Researcher: The target is the opioid growth factor receptor conserved domain-containing protein from Marinicauda pacifica: MLTLGQNEEACVSALLEFLEGEGLPGHGLTIDEILASSNDQLERDHQFIQWVFPNRQPSRFNWSAPVLTEAEIEGICQSGVAAVYLRRALARMRKFYSETDAWMAPKDHNHLRITRILEAAALLLGIDEARRFLHFVEERVSNGETPVS

The starting antibody Fv, numbered sequentially along each chain, is: VH: QVQLVQSGAEVKKPGSSVKVSCKASGGTFSNNWYSWVRQAPGQGLEWMGWIYTLDGGTNYAQKFQGRVIITADESSNTAYMELNSLKSEDTAVYYCAKELSKKKRKKGKITYDYNIIWGQGTMVTVSS VL: DIVLTQTPLSLPVSLGDQASISCRSSQSLTFLSLFILYHWYLQKPGQSPKLLIYKRPNHYSGVPDRFSGSGSGTDFTLKISRVEAEDLGVYFCSQDHVLEVGTFGAGTKLELK

Folding the sequences together gives this model.
């Protein structure tokens, strides 16, 4: 008699382990440490976004950037721990965009970051989570409120 | 007042290269987007690529990938476009353009005024 | 690369006519759409292009009120309520953003009948 595949041994990957709180391969930083970084540190760090908010986009030229596989998507979507960290990451980025305003220029590298955040949220947490973040960004742009920091 | 002044016209042989300069004055050079656009005689505008002067990041239109190199020299406030392996079809006016945005604050709201400043154009003629 | 399909390519008018020029982007609607810049330019013979409308509805400084920009999603339109002689020339739509190289439409020649 074949048993149903209730095996929780879906693809184990460095990316899933990172999103569950383990340190980055080779770097040692945890997602907790990244989320605790200051706004200036997050602005200057051009690598964290690809690990915290991964997507399916293959790199053409560079890179160590992770590219999500279907097995990784399934594993992350089934991980309650990863979901908690991803929602905390979304909250941290909302804080960042609430407290800064340079990204509201017509053209800014944060436009790439926000796009990636939305894509990862839709893929890994669901479209409603992505829509909430999108509405936050749209509201911030239309209101132009003075930054808190 | 921001100005972009480009290098003078050039005549080139097929297979050679050209490097056009675009000197910015009257504003800041760093942390800006500089684009290169060309227009063959009687034809439309054709976007070649851009450079972001804060980190030197570039992006090139597929048509020019592998033939175009866009660079910037902050010490001279000058952007450059080099086009290699020239063909007669590369005969065109080459423009640089700088995006200019200015933050405005009105009662806690932040908006941006926007402009694109164009250089005067550089005619490059490729003939045998 | 993204393609902008501009229509019509030639627009013969009489002075005082309304004119309308359309542009459609091949870009799929994505979250990127939030940050895409859509512009309109006028180019007269022997001159650099001049910005008319930026970020779709916004007038550039000094552009007459008879020009208006509109649109949503991947479509945007330039309208001239009453064409004057100084409005003759070639109009280009453009799309720009950080992820990809910008693009121009093929142009619309606004000319007298």
């Amino acid at each position: 008699m074949l048993t149903l595949g209730q095996n929780e041994e879906a693809c184990v990957s460095a990316l899933l382990e990172f999103l569950e709180g383990e340190g980055l391969p080779g770097h040692g930083l945890t997602i907790d440490e990244i989320l605790a970084s200051s706004n200036d540190q997050l602005e200057r760090d051009h690598q964290f976004i690809q690990w915290v908010f991964p997507n399916r986009q293959p790199s053409r030229f560079n890179w160590s950037a992770p590219v999500l596989t279907e097995a990784e998507i399934e594993g992350i979507c089934q991980s309650g721990v990863a979901a908690v960290y991803l929602r905390r990451a979304l909250a941290r980025m909302r804080k960042f965009y609430s407290e800064t305003d340079a990204w509201m220029a017509p053209k800014d590298h944060n436009h790439l970051r926000i796009t990636r955040i939305l894509e990862a949220a839709a893929l890994l947490l669901g479209i409603d989570e992505a829509r909430r973040f999108l509405h936050f960004v749209e509201e911030r742009v239309s209101n132009g409120e003075t930054p808190v920091s | 007042q921001v100005q972009l002044v480009q290098s003078g016209a050039e005549v080139k042989k097929p297979g050679s290269s050209v490097k056009v300069s675009c000197k910015a004055s009257g504003g800041t050079f760093s942390n800006n987007w500089y684009s290169w656009v060309r227009q063959a005689p009687g034809q439309g505008l054709e976007w070649m690529g851009w450079i972001y002067t804060l980190d030197g990041g570039t992006n090139y239109a597929q048509k020019f990938q592998g033939r175009v190199i866009i660079t910037a020299d902050e010490s001279s406030n000058t952007a450059y476009m080099e086009l290699n392996s020239l063909k007669s079809e590369d005969t065109a006016v080459y423009y640089c353009a700088k995006e200019l945005s200015k933050k405005k604050r009105k009662k806690g709201k932040i908006t941006y005024d926007y402009n694109i400043i164009w250089g005067q154009g550089t005619m490059v003629t490729v003939s045998s | 690369d993204i393609v902008l399909t501009q229509t019509p390519l030639s627009l013969p008018v009489s002075l005082g006519d309304q004119a309308s020029i359309s542009c459609r982007s091949s870009q799929s609607l994505t979250f990127l759409s939030l940050f895409i810049l859509y512009h309109w330019y006028l180019q007269k013979p022997g001159q650099s292009p001049k910005l008319l409308i930026y970020k779709r509805p916004n007038h550039y400084s000094g552009v007459p009120d008879r020009f208006s920009g509109s649109g949503s999603g991947t479509d945007f339109t330039l309208k001239i309520s009453r064409v004057e002689a100084e409005d003759l020339g070639v109009y280009f739509c453009s799309q720009d953003h950080v992820l990809e190289v910008g693009t121009f439409g093929a142009g619309t020649k606004l000319e007298l009948k």

Where does it sit?

Modeller: Mainly on the target's P106–K107 loop and the neighbouring helices, including a hydrophobic patch around L118 and L134. Antibody residues are marked heavy or light; the rest are the target's. Every structure and outcome here is a model's prediction, not a laboratory measurement.

Researcher: What does heavy K109Y/Y112E with light F35E do?

Modeller: Heavy K109 contacts N143 and G144, heavy Y112 covers M104–P106 and hydrogen-bonds to D101's backbone, and light F35 meets H111 and I114. The trial is predicted to weaken binding. No reliable pose emerges, perhaps because two packing rings become charges.

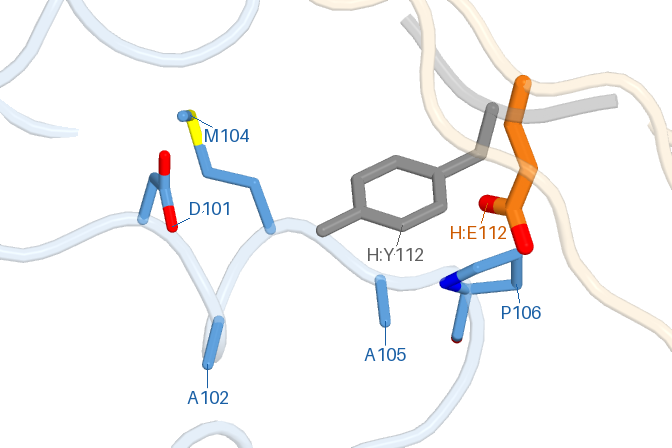
Heavy Y112E overlaid near target D101 and M104–P106, with old side chains gray, new ones orange and target residues blue. Throughout, dashed lines are the polar contacts of just the one model drawn; the description keeps to bonds found in a majority of the models.

Researcher: And heavy W33F/G57E/E99D?

Modeller: Heavy W33 and E99 both touch K107, the latter through a salt bridge; heavy G57 has no steady partner. Together the substitutions are predicted to strengthen binding, giving a new parent sequence. Heavy F33 spans K107–H109, heavy D99 keeps the bridge, and heavy E57 grazes F61 and L112. The pose shifts, adding contacts with F61 and E138 but breaking heavy R105's bridge to D101. The smaller side chains may allow closer seating.

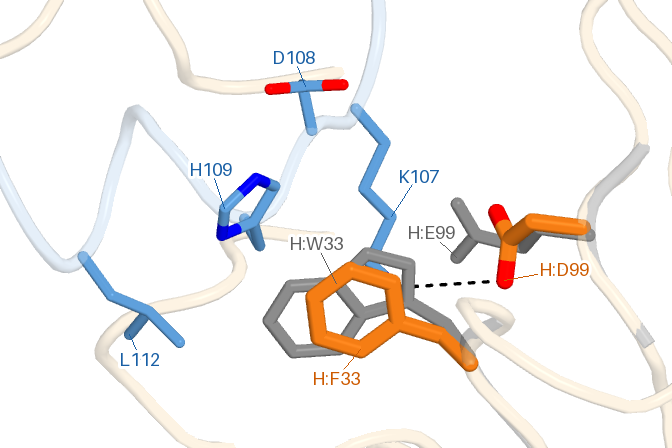
Heavy W33F/E99D beside target K107–H109 and L112.

Researcher: Heavy K103W alone?

Modeller: Heavy K103 forms a salt bridge with D101. Replacing it is predicted to be severely damaging. The pose becomes uncertain, probably because a bulky neutral ring cannot pair with the acid.

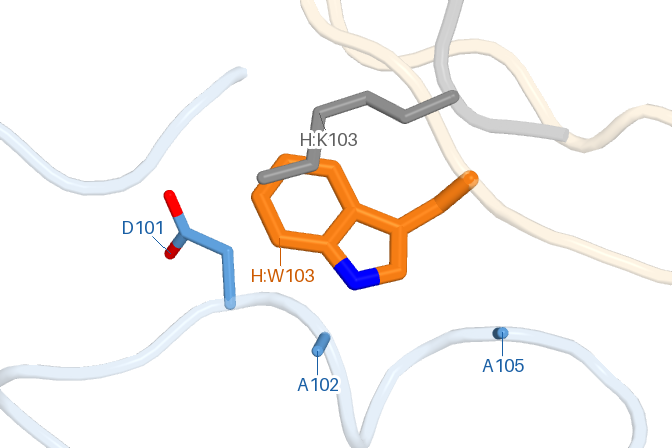
Heavy K103W near target D101, A102 and A105.

Researcher: What about heavy T58R/Y112K with light F35L?

Modeller: Heavy T58's backbone bonds to R60, heavy Y112 lies against D101, A105, P106 and P147, and light F35 touches W103, H111, I114 and V137. Binding is predicted to weaken sharply. There is no dependable pose to inspect, though losing both rings is a plausible cause.

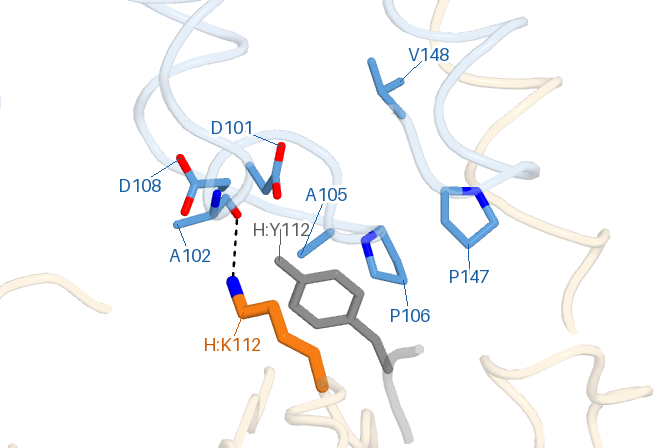
Heavy Y112K near target D101, A105, P106 and P147.

Researcher: Heavy T111N/Y112V/Y114D?

Modeller: Heavy T111 brushes E145 and T146, while both tyrosines rest on P106. This is predicted to be highly damaging, and the placement is again unresolved. Proline packs well against aromatic faces, which valine and aspartate lack.

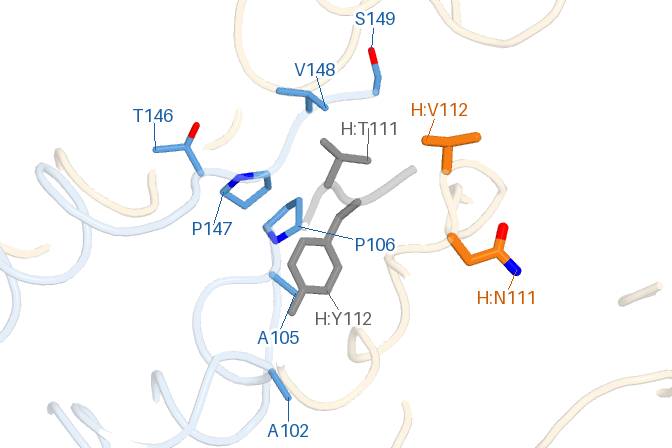
Heavy T111N/Y112V overlaid near target A105, P106, T146 and P147.

Researcher: How does heavy Y52F/D99Y fare?

Modeller: Heavy Y52 touches H109, and heavy D99 pairs with K107. The trial is predicted to weaken binding. Both new residues keep their neighbours, but the salt bridge disappears, a likely cost, as does heavy D55's contact with F61.

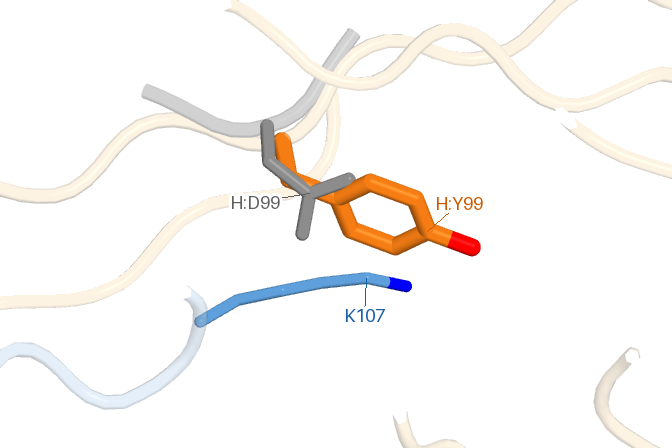
Heavy D99Y beside target K107.

Researcher: Next is heavy N59S/Y112I with light H59I.

Modeller: Heavy N59 skims R60, heavy Y112 bonds to D101's backbone and covers A105, P106 and P147, and light H59's backbone bonds to S149. The combination is predicted to be damaging. Heavy S59 still skims R60, but heavy I112 reaches only A105, light I59 has no partner, and heavy K103's bridge breaks. Hydrophobicity alone seems insufficient at heavy 112.

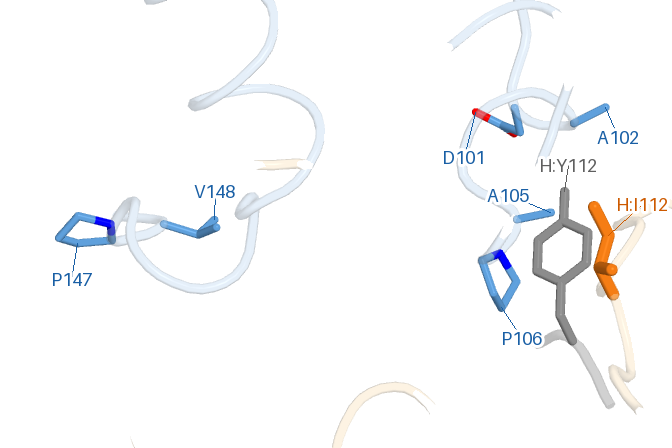
Heavy Y112I near target D101, A105, P106 and P147.

Researcher: And heavy S101N/Y112W?

Modeller: Heavy S101 only grazes A105–K107, and heavy Y112 has the contacts just described. The pair is predicted to be advantageous and joins the parent sequence. Heavy N101 packs against A105 and P106 and hydrogen-bonds to K107's backbone, while heavy W112 covers M104–P106. Either the amide or the broader ring could be responsible.

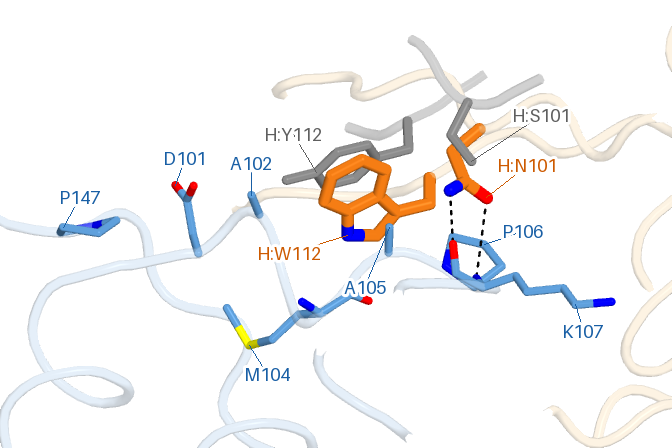
Heavy S101N/Y112W around target M104–K107.

Researcher: What happens with light L29P/F31W/L99N?

Modeller: Light L29 makes no lasting contact, light F31 touches L118 and L134, and light L99 meets T115. These substitutions are predicted to strengthen binding and are carried forward. Light W31 adds A122, I127 and A130, light N99 hydrogen-bonds to T115, and light P29 stays clear. Fuller hydrophobic coverage and a polar partner for threonine may both help.

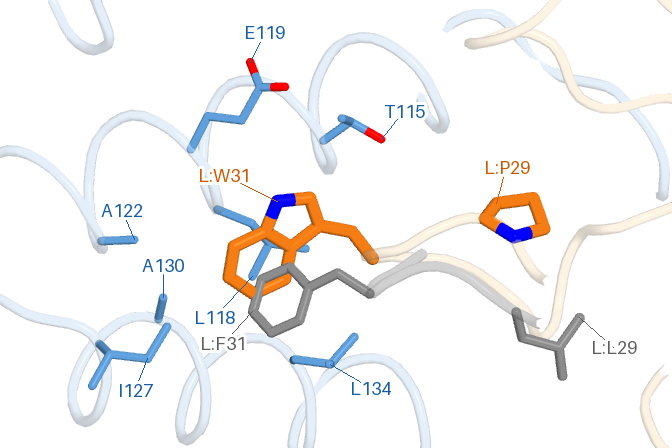
Light L29P/F31W near target L118, A122, I127, A130 and L134.

Researcher: Heavy D99V with light W31E?

Modeller: The aspartate pairs with K107, and the tryptophan covers that hydrophobic patch. Binding is predicted to weaken. Heavy V99 touches K107 without a bridge, and light E31 loses steady contact. Each probably mismatches its surroundings.

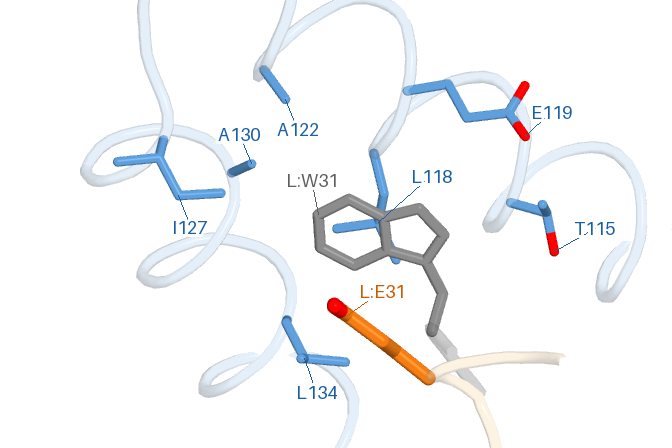
Light W31E near target L118, I127 and L134.

Researcher: How about heavy F33W/W50I/D55L?

Modeller: Heavy F33 spans K107–H109 and L112, heavy W50 also meets L112, and heavy D55 touches H46. The trial is predicted to be damaging. Heavy L55 keeps H46, but heavy W33 and I50 both miss L112, the isoleucine merely brushing K107. Uncovering that leucine may explain it.

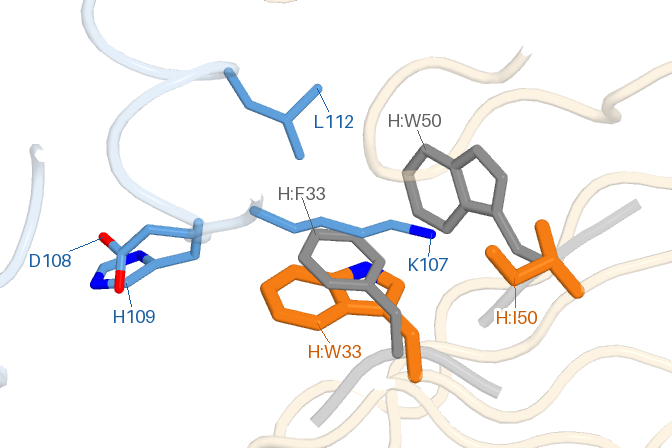
Heavy F33W/W50I beside target K107–H109 and L112.

Researcher: Heavy L54G alone?

Modeller: Heavy L54 has no consistent target contact. Glycine is predicted to strengthen binding and enters the parent sequence. Its backbone hydrogen-bonds to H46, perhaps because removing the side chain lets the loop bend or approach more closely.

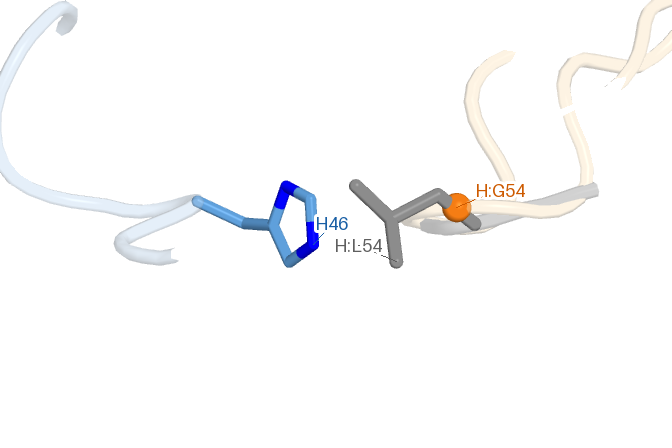
Heavy L54G beside target H46.

Researcher: Light W31E/V98P?

Modeller: Light W31 fills the patch around L118, and light V98 touches K107, H111 and L112. The pair is predicted to weaken binding. Light E31 retains only L134, light P98 only H111, and heavy D99's bridge is lost. Thinner packing at both positions probably contributes.

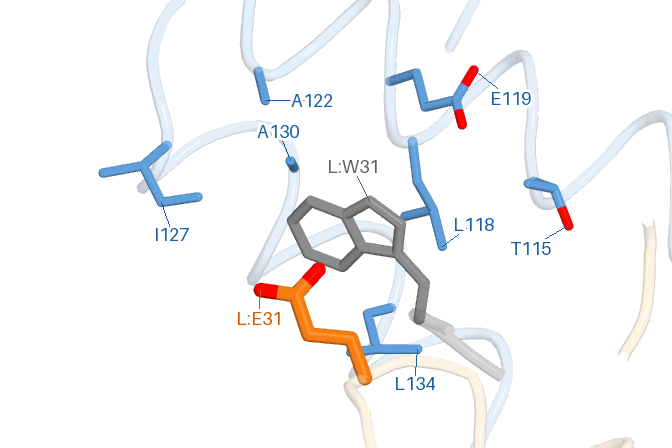
Light W31E near target L118, A122 and L134.

Researcher: What does light L34I do?

Modeller: Light L34 lies against E138 and V141. The substitution is predicted to be tolerated, with no clear gain, so the parent sequence stands. Isoleucine keeps both contacts, as its similar size suggests it would, although heavy K109 leaves E145.

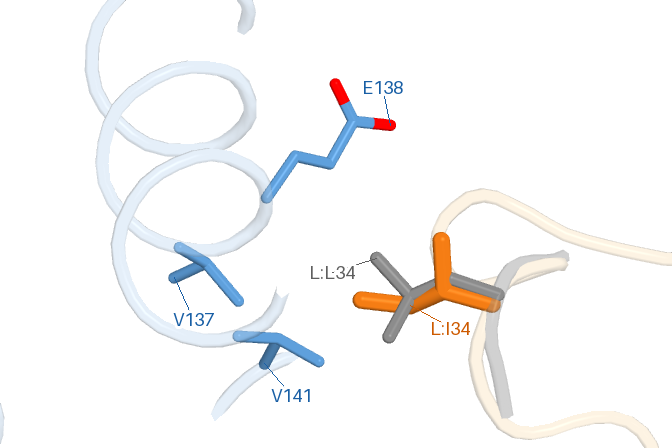
Light L34I beside target V137, E138 and V141.

Researcher: And heavy N32S with light L34I/H59R?

Modeller: Of these, only light L34 steadily touches the target, at E138 and V141. Predicted binding is essentially unchanged, and the trial is not kept. Isoleucine behaves as before, and the other two remain out of contact, which probably explains their small effect.

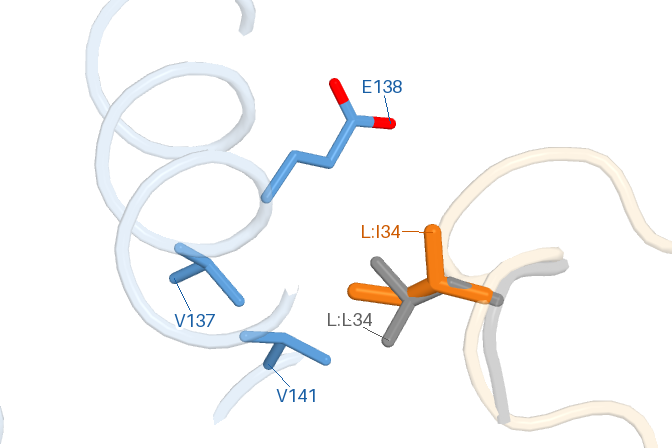
Light L34I near target E138 and V141.

Researcher: Light W31E/D96E?

Modeller: Light W31 covers the hydrophobic patch, and light D96 forms another salt bridge with K107. This is predicted to be damaging. Light E31 keeps only L134, and light E96 barely reaches K107. Besides the lost packing, the longer acid may have unsuitable geometry.

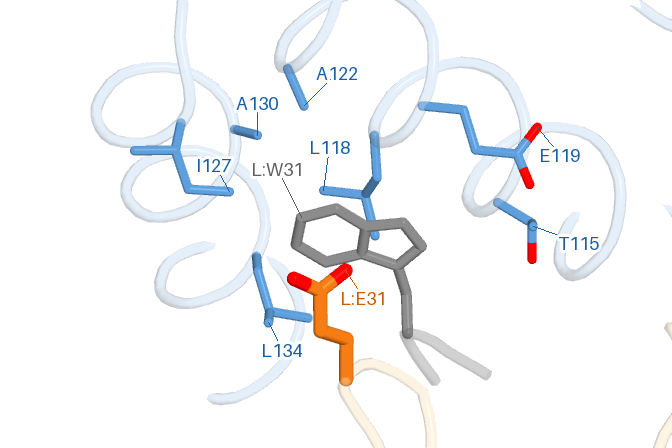
Light W31E near target L118, A130 and L134.

Researcher: Which design is best overall?

Modeller: The one carrying heavy W33F/L54G/G57E/E99D/S101N/Y112W and light L29P/F31W/L99N. It is predicted to bind far more strongly than the start, with a confidently modelled interface: VH: QVQLVQSGAEVKKPGSSVKVSCKASGGTFSNNFYSWVRQAPGQGLEWMGWIYTGDGETNYAQKFQGRVIITADESSNTAYMELNSLKSEDTAVYYCAKDLNKKKRKKGKITWDYNIIWGQGTMVTVSS VL: DIVLTQTPLSLPVSLGDQASISCRSSQSPTWLSLFILYHWYLQKPGQSPKLLIYKRPNHYSGVPDRFSGSGSGTDFTLKISRVEAEDLGVYFCSQDHVNEVGTFGAGTKLELK

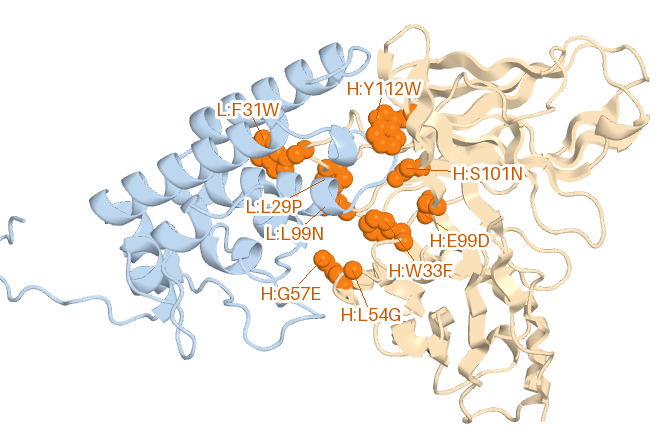
The final complex, with the target pale blue, the binder pale orange and changed side chains as orange spheres.

Researcher: What does this target want from a binder?

Modeller: The predictions favor aspartates at heavy 99 and light 96 around K107, and lysine at heavy 103 opposite D101. They favor aromatics at heavy 112 and 114 over P106, at heavy 33 and 50 around L112, at light 35 against H111, and at light 31 on the L118–L134 patch. Hydrogen bonds come from asparagines at heavy 101 and light 99 and glycine's backbone at heavy 54. Light 34 accepts leucine or isoleucine.

They argue against removing those salt bridges, putting an acid at light 31, or using charged or smaller aliphatic residues at heavy 112. Most of this rests on combined substitutions; only heavy K103W, heavy L54G and light L34I are assessed alone.